Exploring an antibody interface with an EthD domain protein

The target was an EthD domain-containing protein from the bacterial family Sphingomonadaceae, with this sequence: MARYKLVAFSNAAEGRDDDFNTWYDQQHLPDVCAIPGFISAERFVCAGEGPHKYMAIYEIETDDFEGMLAEFAKRPGTDLMPISDALDFTTAQVGFWQPAKK

The binder was an antibody Fv, starting from this sequence: VH: QITLKESGPTLVKPTQTLTLTCTFSGFSFSELFVRISWIRQPPGKALEWLASISYFDVKYNNPSLKSRLTVTKDTSKNQVVLTMTNMDPVDTATYYCARDDGLFLMVQIFEVWGQGTLVTVSS VL: DIQMTQSPSSLSTSVGDRVTITCRASQGVQNFLAWYQQKPGKAPKLLIYAASKLQSGVASRFSGSGSGTDFTFTISSLQPEDVATYFCQQFYNQTVTFGQGTKLEIK

Folding the sequences together gives this model.
Amino acid sequence: MARYKLVAFSNAAEGRDDDFNTWYDQQHLPDVCAIPGFISAERFVCAGEGPHKYMAIYEIETDDFEGMLAEFAKRPGTDLMPISDALDFTTAQVGFWQPAKK
Amino acid sequence: QITLKESGPTLVKPTQTLTLTCTFSGFSFSELFVRISWIRQPPGKALEWLASISYFDVKYNNPSLKSRLTVTKDTSKNQVVLTMTNMDPVDTATYYCARDDGLFLMVQIFEVWGQGTLVTVSS
Amino acid sequence: DIQMTQSPSSLSTSVGDRVTITCRASQGVQNFLAWYQQKPGKAPKLLIYAASKLQSGVASRFSGSGSGTDFTFTISSLQPEDVATYFCQQFYNQTVTFGQGTKLEIK
Repeated sequence: MARYKLVAFSNAAEGRDDDFNTWYDQQHLPDVCAIPGFISAERFVCAGEGPHKYMAIYEIETDDFEGMLAEFAKRPGTDLMPISDALDFTTAQVGFWQPAKK
Repeated sequence: QITLKESGPTLVKPTQTLTLTCTFSGFSFSELFVRISWIRQPPGKALEWLASISYFDVKYNNPSLKSRLTVTKDTSKNQVVLTMTNMDPVDTATYYCARDDGLFLMVQIFEVWGQGTLVTVSS
Repeated sequence: DIQMTQSPSSLSTSVGDRVTITCRASQGVQNFLAWYQQKPGKAPKLLIYAASKLQSGVASRFSGSGSGTDFTFTISSLQPEDVATYFCQQFYNQTVTFGQGTKLEIK
């Protein structure tokens, strides 16, 4: 199986950090990890300066990267992956990464 | 320079199947989260979203019209095709295709529109 | 299905006046709301997204506010080129519905 990572950078809506972190830890991480190919996740808080306060990194192993991307694309905002209004979706950034061996 | 253009018949008889093509340029449909959508507007009435398709072949349909709609893509031709079965005079509308960049995957706002094509359904 | 109801359906006012249009969702849509301008015979043009964010290249006299079910679109000082129909659109829960539109004219 090929290895990938999903890196998600995000901010909470103003004044909503407690709600954001509760939703992220209790609802969002499990929902993302329920996508076939997702193995595990870890969350981080920015230790320095930058445009995002929060980061999550997900470990992925899959033989079907395009099928996994299709599931990732269709679930947000549905019953499978509810999105909290404590997320500032206008500053969120996500990206998929693969090993740099070239 | 992003452009979209609708093409297809302008007159269709009741019960016939409508096929419309959206041809686009100035971007790659292979961008991970870009979607092409079909939206119609009956004369003097509200816009109605019909369907969307992403690079990954993820399809989104207006639930009220789901059984009548098929959306497909041909990335080699920069085209998205809408098929709508069992046309009725109430389906007379200007049909648009539109693009969104899929910002954060769940943002479905239509930044670029085609000029639209009027489809009349009449005996 | 989420229905969007706009008020008023039409509006006639003078150049320089403040214009206010409202949009109500049948259920909460958070800030997943956009506003469009459509001139006769033309496709819609995106003005506002995320309820209050101004799209690039759009004049600063346009603004939006609200969240949940009640939203407001404002033109701070009406210009002659603002004669158009204005629509709200929700994009909550992977669905899309538009308001019926508000026709704006200059008297």

The site ran from a target helix bearing Leu69, Phe72 and Ala73, through a long loop containing Pro76, Ile83 and Phe89, to a strand at Val94. Below, antibody residues are marked HC (heavy chain) or LC (light chain), and numbering is sequential along each chain. All structures and effects described here are computed predictions, untested by experiment. Each variant was built on the best design so far, the current lead, and compared with it.

The predicted effect of the first variant, HC p.Phe56His + LC p.Gln94Phe, was weaker binding. HC Phe56 had rested against target Leu69, Ala70 and Ala73, while LC Gln94 had hydrogen-bonded to the target backbone at Lys74 and Pro76. Histidine is more polar than phenylalanine, and phenylalanine cannot reproduce glutamine's hydrogen bonds, so either replacement could have hurt. The new complex could not be modelled reliably enough to say more.

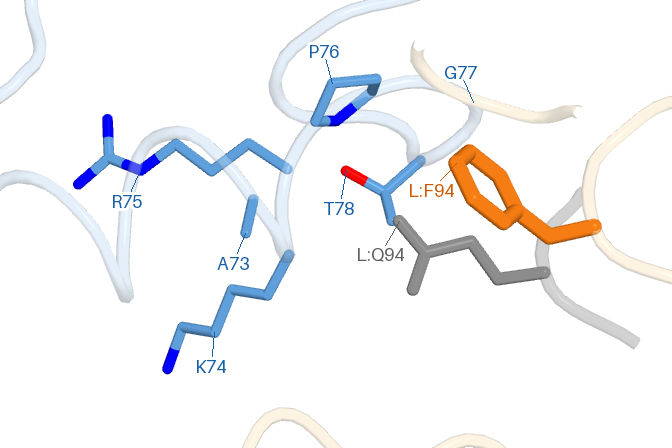
LC p.Gln94Phe beside target residues Ala73 to Thr78, with the old side chain in gray, the new one in orange and the target in blue. Here and below, any dashes link polar atoms that lie close in one sampled model; some don't hold up in repeat predictions, and the text doesn't count them.

With HC p.Leu105Asn + LC p.Gln30Tyr, predicted affinity trailed that of the current lead. HC Asn105 made a hydrogen bond to the backbone of target Ala73 but gave up leucine's contact with target Phe72. LC Tyr30 stayed against target Asp85 and lost glutamine's bond to the Ile83 backbone. The new bond apparently did not cover those losses.

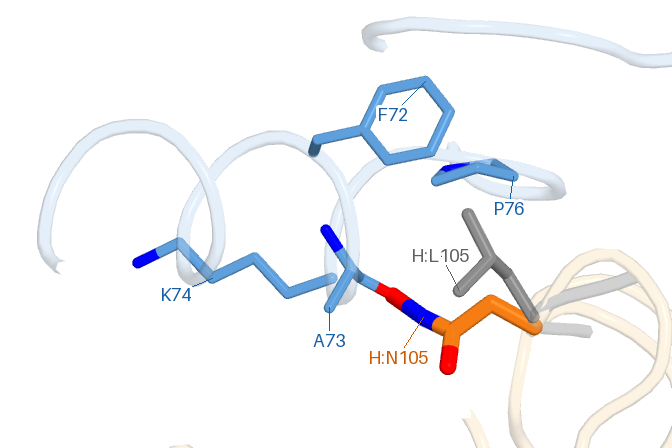
HC p.Leu105Asn with target Phe72, Ala73, Lys74 and Pro76.

So here was the deal with HC p.Leu105Val: it was predicted to bind better, and it became the current lead. The shorter side chain kept target Ala73 and exchanged Phe72 for Pro76. Meanwhile, HC Phe33 met target Phe72, HC Leu32 reached target Phe96 and HC Leu103 touched target Phe89. The benefit may have come from keeping this position nonpolar while the surrounding loops settled more fully onto the site.

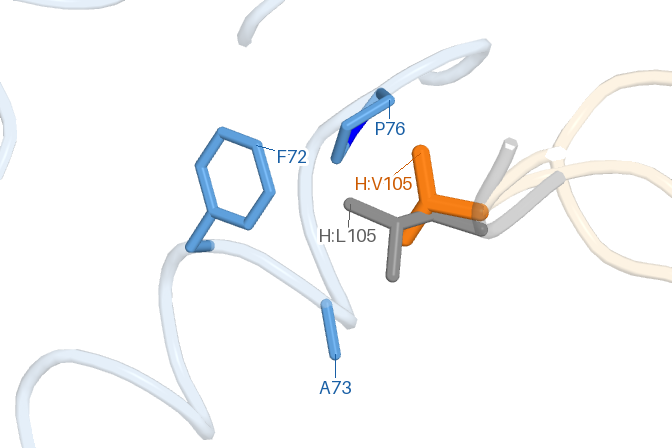
HC p.Leu105Val with target Phe72, Ala73 and Pro76.

As I read the prediction, LC p.Asn93His + LC p.Gln94Glu was a loss for binding. LC His93 still bonded to the backbone of target Gly77. However, LC Gln94 had been hydrogen-bonding to the target backbone at Ala73, Lys74 and Pro76, and glutamate held no lasting contact at all. Glutamine's amide can donate hydrogen bonds to backbone carbonyls and a carboxylate cannot, which makes that replacement the likelier cause.

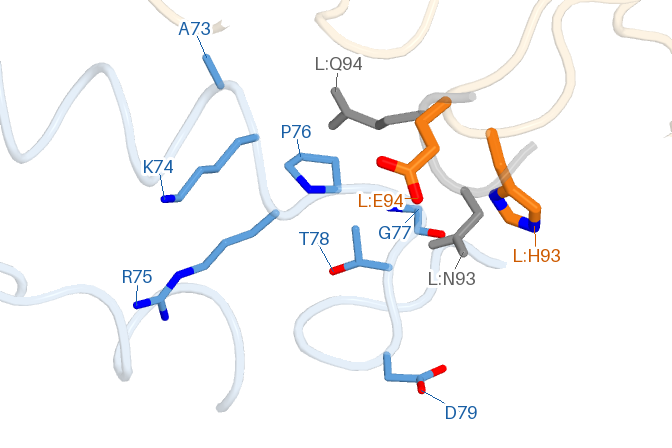
LC p.Asn93His + LC p.Gln94Glu beside target residues Ala73 to Asp79.

The expected effect of LC p.Gln94Arg was much weaker binding. Arginine kept the backbone bonds to target Lys74 and Pro76 but missed Ala73. Elsewhere, HC Leu103 and HC Met106 came away from target Phe89, and the methionine also left target Pro76. Donating hydrogen bonds was seemingly not enough, perhaps because the longer, charged side chain disturbed nearby packing.

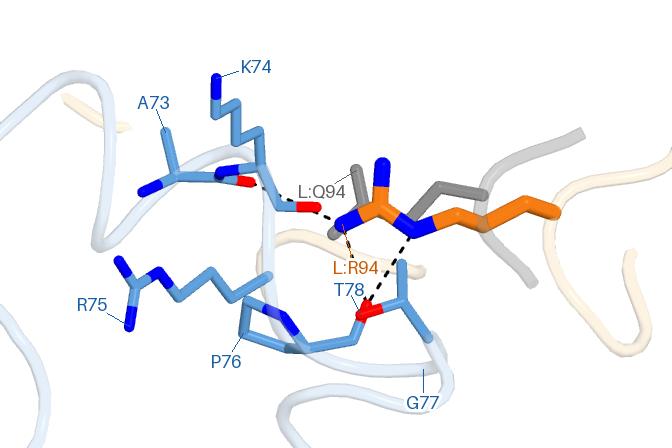
LC p.Gln94Arg beside target residues Ala73 to Thr78.

The modelled affinity conferred by HC p.Val105Phe + LC p.Gln30Tyr fell far below that of the current lead. HC Phe105 lay against target Phe72 and Ala73, where valine had touched Ala73 and Pro76. LC Tyr30 again brushed target Asp85 and gave up the bond to the Ile83 backbone. HC Leu103 also lost target Thr90, and HC Met106 lost target Phe89. This pair alone could not show which replacement was responsible.

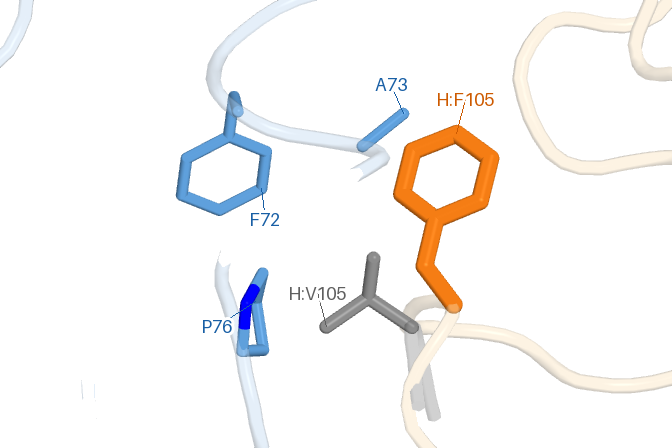
HC p.Val105Phe with target Phe72, Ala73 and Pro76.

For HC p.Phe56Tyr, the deal was simple: predicted binding stayed about the same, and the current lead was kept. The ring still covered target Leu69 and now reached Glu66 too, while HC Leu103 slipped off target Phe89. This stretch of the helix appeared to accept an added hydroxyl without rewarding it.

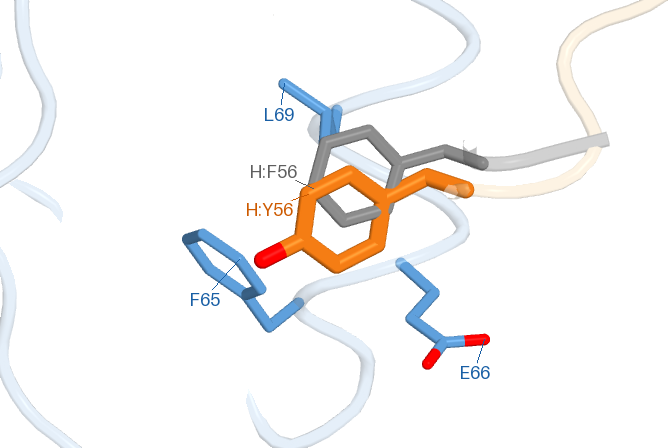
HC p.Phe56Tyr with target Phe65, Glu66 and Leu69.

The way I see it, HC p.Met106Ile + LC p.Lys53Phe was a large predicted loss for binding. The direct contacts did not explain it, since HC Ile106 still touched target Pro76, Ile83 and Phe89, and LC Phe53 still touched target Thr90. But HC Leu103 lost target Phe89, and LC Gln94 lost its bond to target Ala73. Replacing two flexible side chains with stiffer shapes may have shifted their neighbours.

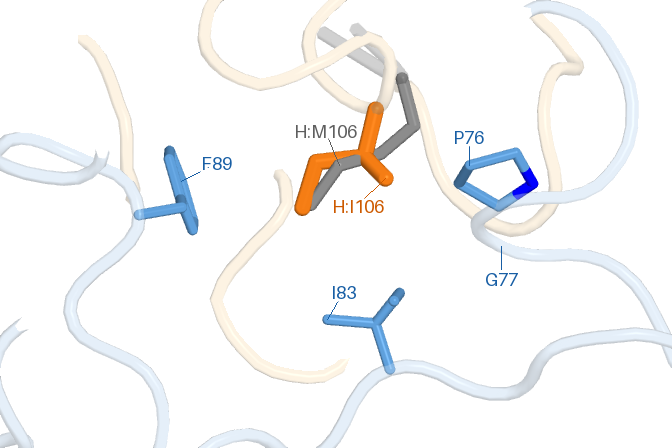
HC p.Met106Ile with target Pro76, Gly77, Ile83 and Phe89.

The expected effect of HC p.Val58Leu + LC p.Asn93Tyr was that binding got far weaker. HC Leu58 kept target Ala73 and Lys74 but lost Ala70. LC Tyr93 leaned on target Gly77 and bonded to the Ile83 backbone, in place of the earlier backbone-to-backbone bond with Gly77. HC contacts with target Thr90, Ala92 and Phe96 also disappeared, suggesting that extra bulk on one side had unseated the other.

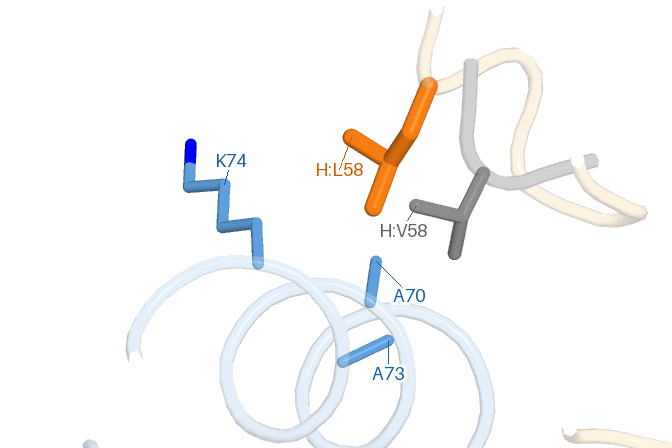
HC p.Val58Leu with target Ala70, Ala73 and Lys74.

The computed affinity of HC p.Phe33Met + LC p.Phe32Trp trailed that of the current lead by a wide margin. HC Phe33 had sat against target Phe72 and Val94, which methionine only grazed. LC Trp32 retained target Ile83 and Phe89, but HC Leu103 and HC Met106 both lost Phe89, and LC Gln94 lost its bond to target Ala73. Removing one ring may have left a gap, while enlarging the other may have caused crowding.

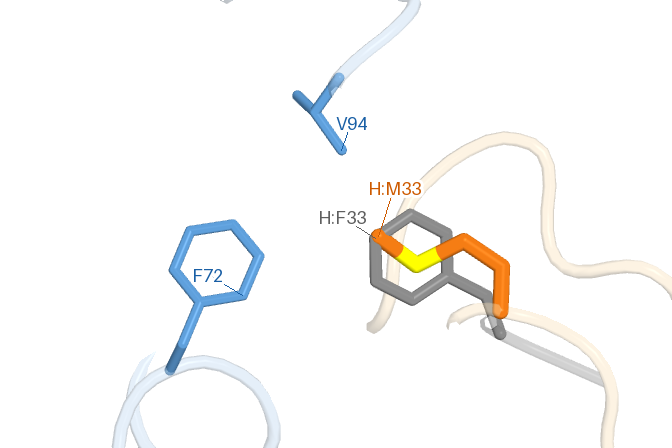
HC p.Phe33Met with target Phe72 and Val94.

Here was the deal with HC p.Val105Phe + LC p.Tyr49Leu: it was predicted to bind better, and both replacements entered the current lead. HC Phe105 traded target Pro76 for the aromatic Phe72 and kept Ala73. In the framework, LC Leu49 touched target Phe89 where tyrosine had touched Thr90, which HC Leu103 also left. Since HC Phe105 had fared much worse alongside LC Tyr30, the accompanying replacement evidently mattered, although the phenylalanine's own contribution was never isolated.

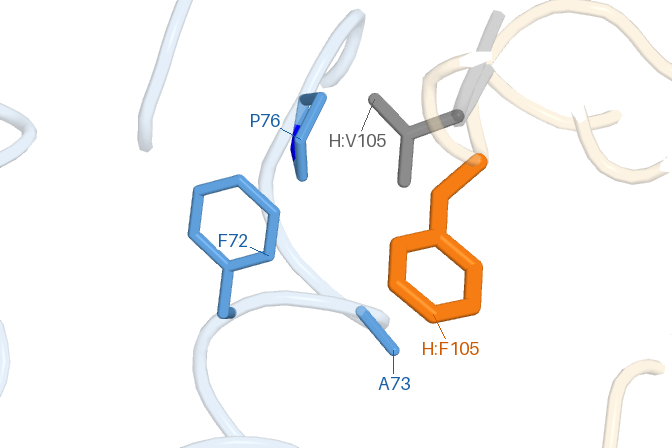
HC p.Val105Phe beside target Phe72, Ala73 and Pro76.

By my reading, HC p.Ile36Leu + HC p.Gln108Phe was a predicted gain for binding, and both were carried forward. Neither position held a consistent contact with the target before or after, and LC Leu49 actually lost target Phe89. The contacts therefore did not explain the gain. Better internal support for the binding loops is one possibility.

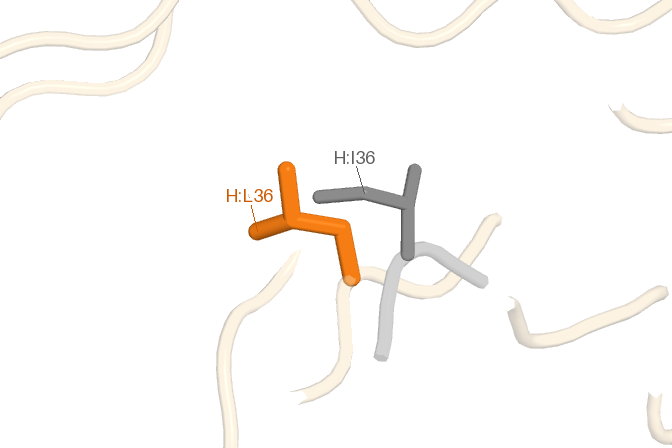
HC p.Ile36Leu, with no target residue near enough to be drawn.

With HC p.Val58Ile + LC p.Phe32Tyr, the expected effect was binding neither appreciably stronger nor weaker, so the current lead stood. HC Ile58 added target Leu69 to the existing Ala70 and Ala73 contacts. LC Tyr32 stayed on target Phe89 and swapped packing against Ile83 for a hydrogen bond to its backbone, while HC Phe104 picked up target Phe72. These modest changes seemed to fit without offering a net advantage.

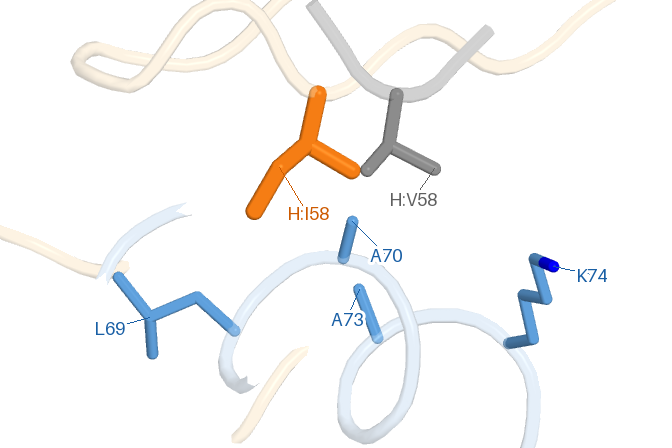
HC p.Val58Ile with target Leu69, Ala70, Ala73 and Lys74.

The affinity predicted for LC p.Gln94Asp lagged far behind that of the current lead. Glutamine had bonded to the backbone of target Ala73 and Pro76 and rested against Lys74 and Thr78. Aspartate merely grazed Lys74, and HC Val58 lost target Ala73 as well. The acidic side chain probably lacked both the reach and the hydrogen bond donor that suited this end of the helix.

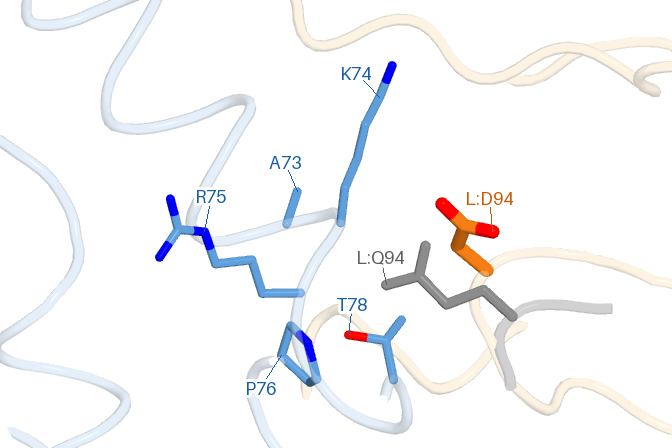
LC p.Gln94Asp with target Ala73, Lys74, Arg75, Pro76 and Thr78.

The story with HC p.Tyr60Val + LC p.Phe32Val was much poorer predicted binding. HC Tyr60 had hydrogen-bonded to the backbone of target Ala73, whereas valine made no stable contact. LC Phe32 had covered target Ile83 and Phe89, whereas valine scarcely reached Phe89. Both replacements were plausibly too short, and new contacts elsewhere with target Asp85 and Ala92 did not make up the difference.

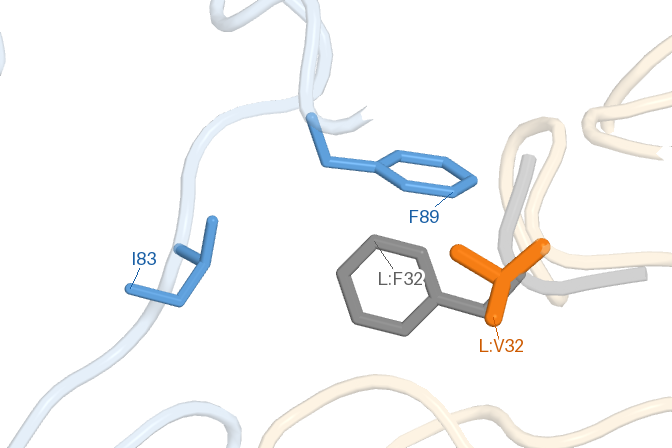
LC p.Phe32Val with target Ile83 and Phe89.

The way I see it, HC p.Met106Arg + LC p.Asn93Glu was a heavy predicted loss for binding. HC Met106 had spanned target Pro76, Ile83 and Phe89, but arginine kept only Phe89. LC Asn93 had skimmed the target loop, and glutamate now put a negative charge near target Asp79. Several HC contacts with target Ala73 vanished as others formed elsewhere. Charge in a nonpolar patch and repulsion between acids could both have contributed.

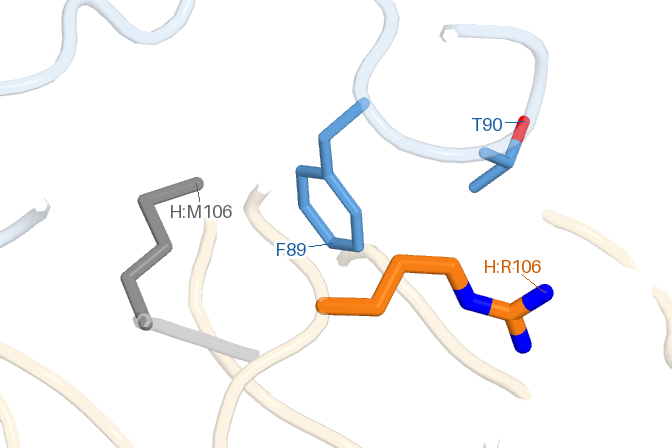
HC p.Met106Arg with target Phe89 and Thr90, the old binder overlaid on the new pose.

The predicted effect of HC p.Asp101Glu was essentially unchanged binding, and it was not adopted. Neither residue made a persistent contact with the target, so lengthening the side chain while keeping its charge presumably mattered little.

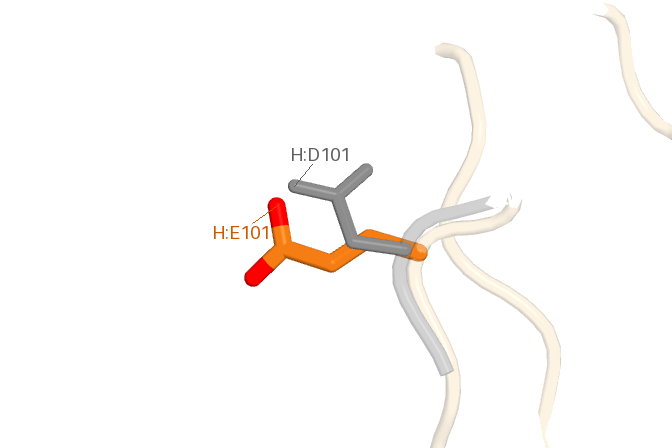
HC p.Asp101Glu, with no target residue close enough to show.

The predicted affinity conferred by HC p.Phe105Asp fell far short of the current lead's. Aspartate still touched target Ala73 but lost Phe72. HC Tyr60 also lost its bond to the target backbone at Ala73, although LC Gln94 gained one at Lys74. A small, charged group was probably a poor substitute for a ring on this hydrophobic face of the helix.

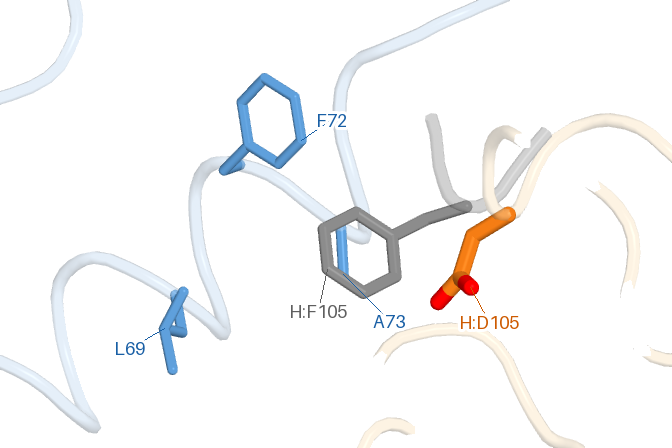
HC p.Phe105Asp with target Leu69, Phe72 and Ala73.

The best design overall carried HC p.Ile36Leu + HC p.Leu105Phe + HC p.Gln108Phe + LC p.Tyr49Leu, and was predicted to bind far better than the start. Its sequence was: VH: QITLKESGPTLVKPTQTLTLTCTFSGFSFSELFVRLSWIRQPPGKALEWLASISYFDVKYNNPSLKSRLTVTKDTSKNQVVLTMTNMDPVDTATYYCARDDGLFFMVFIFEVWGQGTLVTVSS VL: DIQMTQSPSSLSTSVGDRVTITCRASQGVQNFLAWYQQKPGKAPKLLILAASKLQSGVASRFSGSGSGTDFTFTISSLQPEDVATYFCQQFYNQTVTFGQGTKLEIK

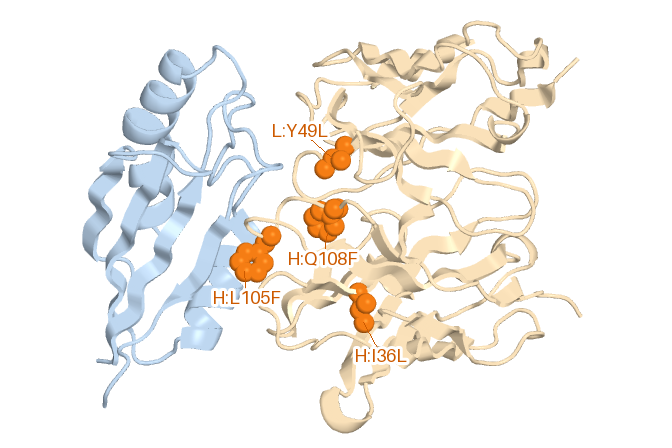
The whole final complex, with the target in pale blue, the binder in pale orange and side chains that differ from the start as orange spheres.

The final interface was modelled with confidence, and the predictions favored nonpolar cover over three parts of the target. On the helix, HC Phe105 met target Phe72 and Ala73, supported by an aromatic ring at HC 56 and a compact branched side chain at HC 58. On the loop, flexible HC Met106 and aromatic LC Phe32 covered target Ile83 and Phe89, with HC Leu103, HC Val107 and LC Phe91 also gathered around Phe89. On the strand, HC Phe33 and HC Phe104 met target Val94. Away from direct contact, HC Leu36 and HC Phe108 were favored as a pair.

The favored polar contacts went mostly to the target backbone, from LC Gln94, LC Gln30 and HC Tyr60. The evidence was clearest for LC Gln94, since the other two were only replaced in pairs. The predictions argued against charge at LC 94 or HC 105 and, less directly, against charge at HC 106, an acid near target Asp79, or a much larger or smaller side chain at LC 32.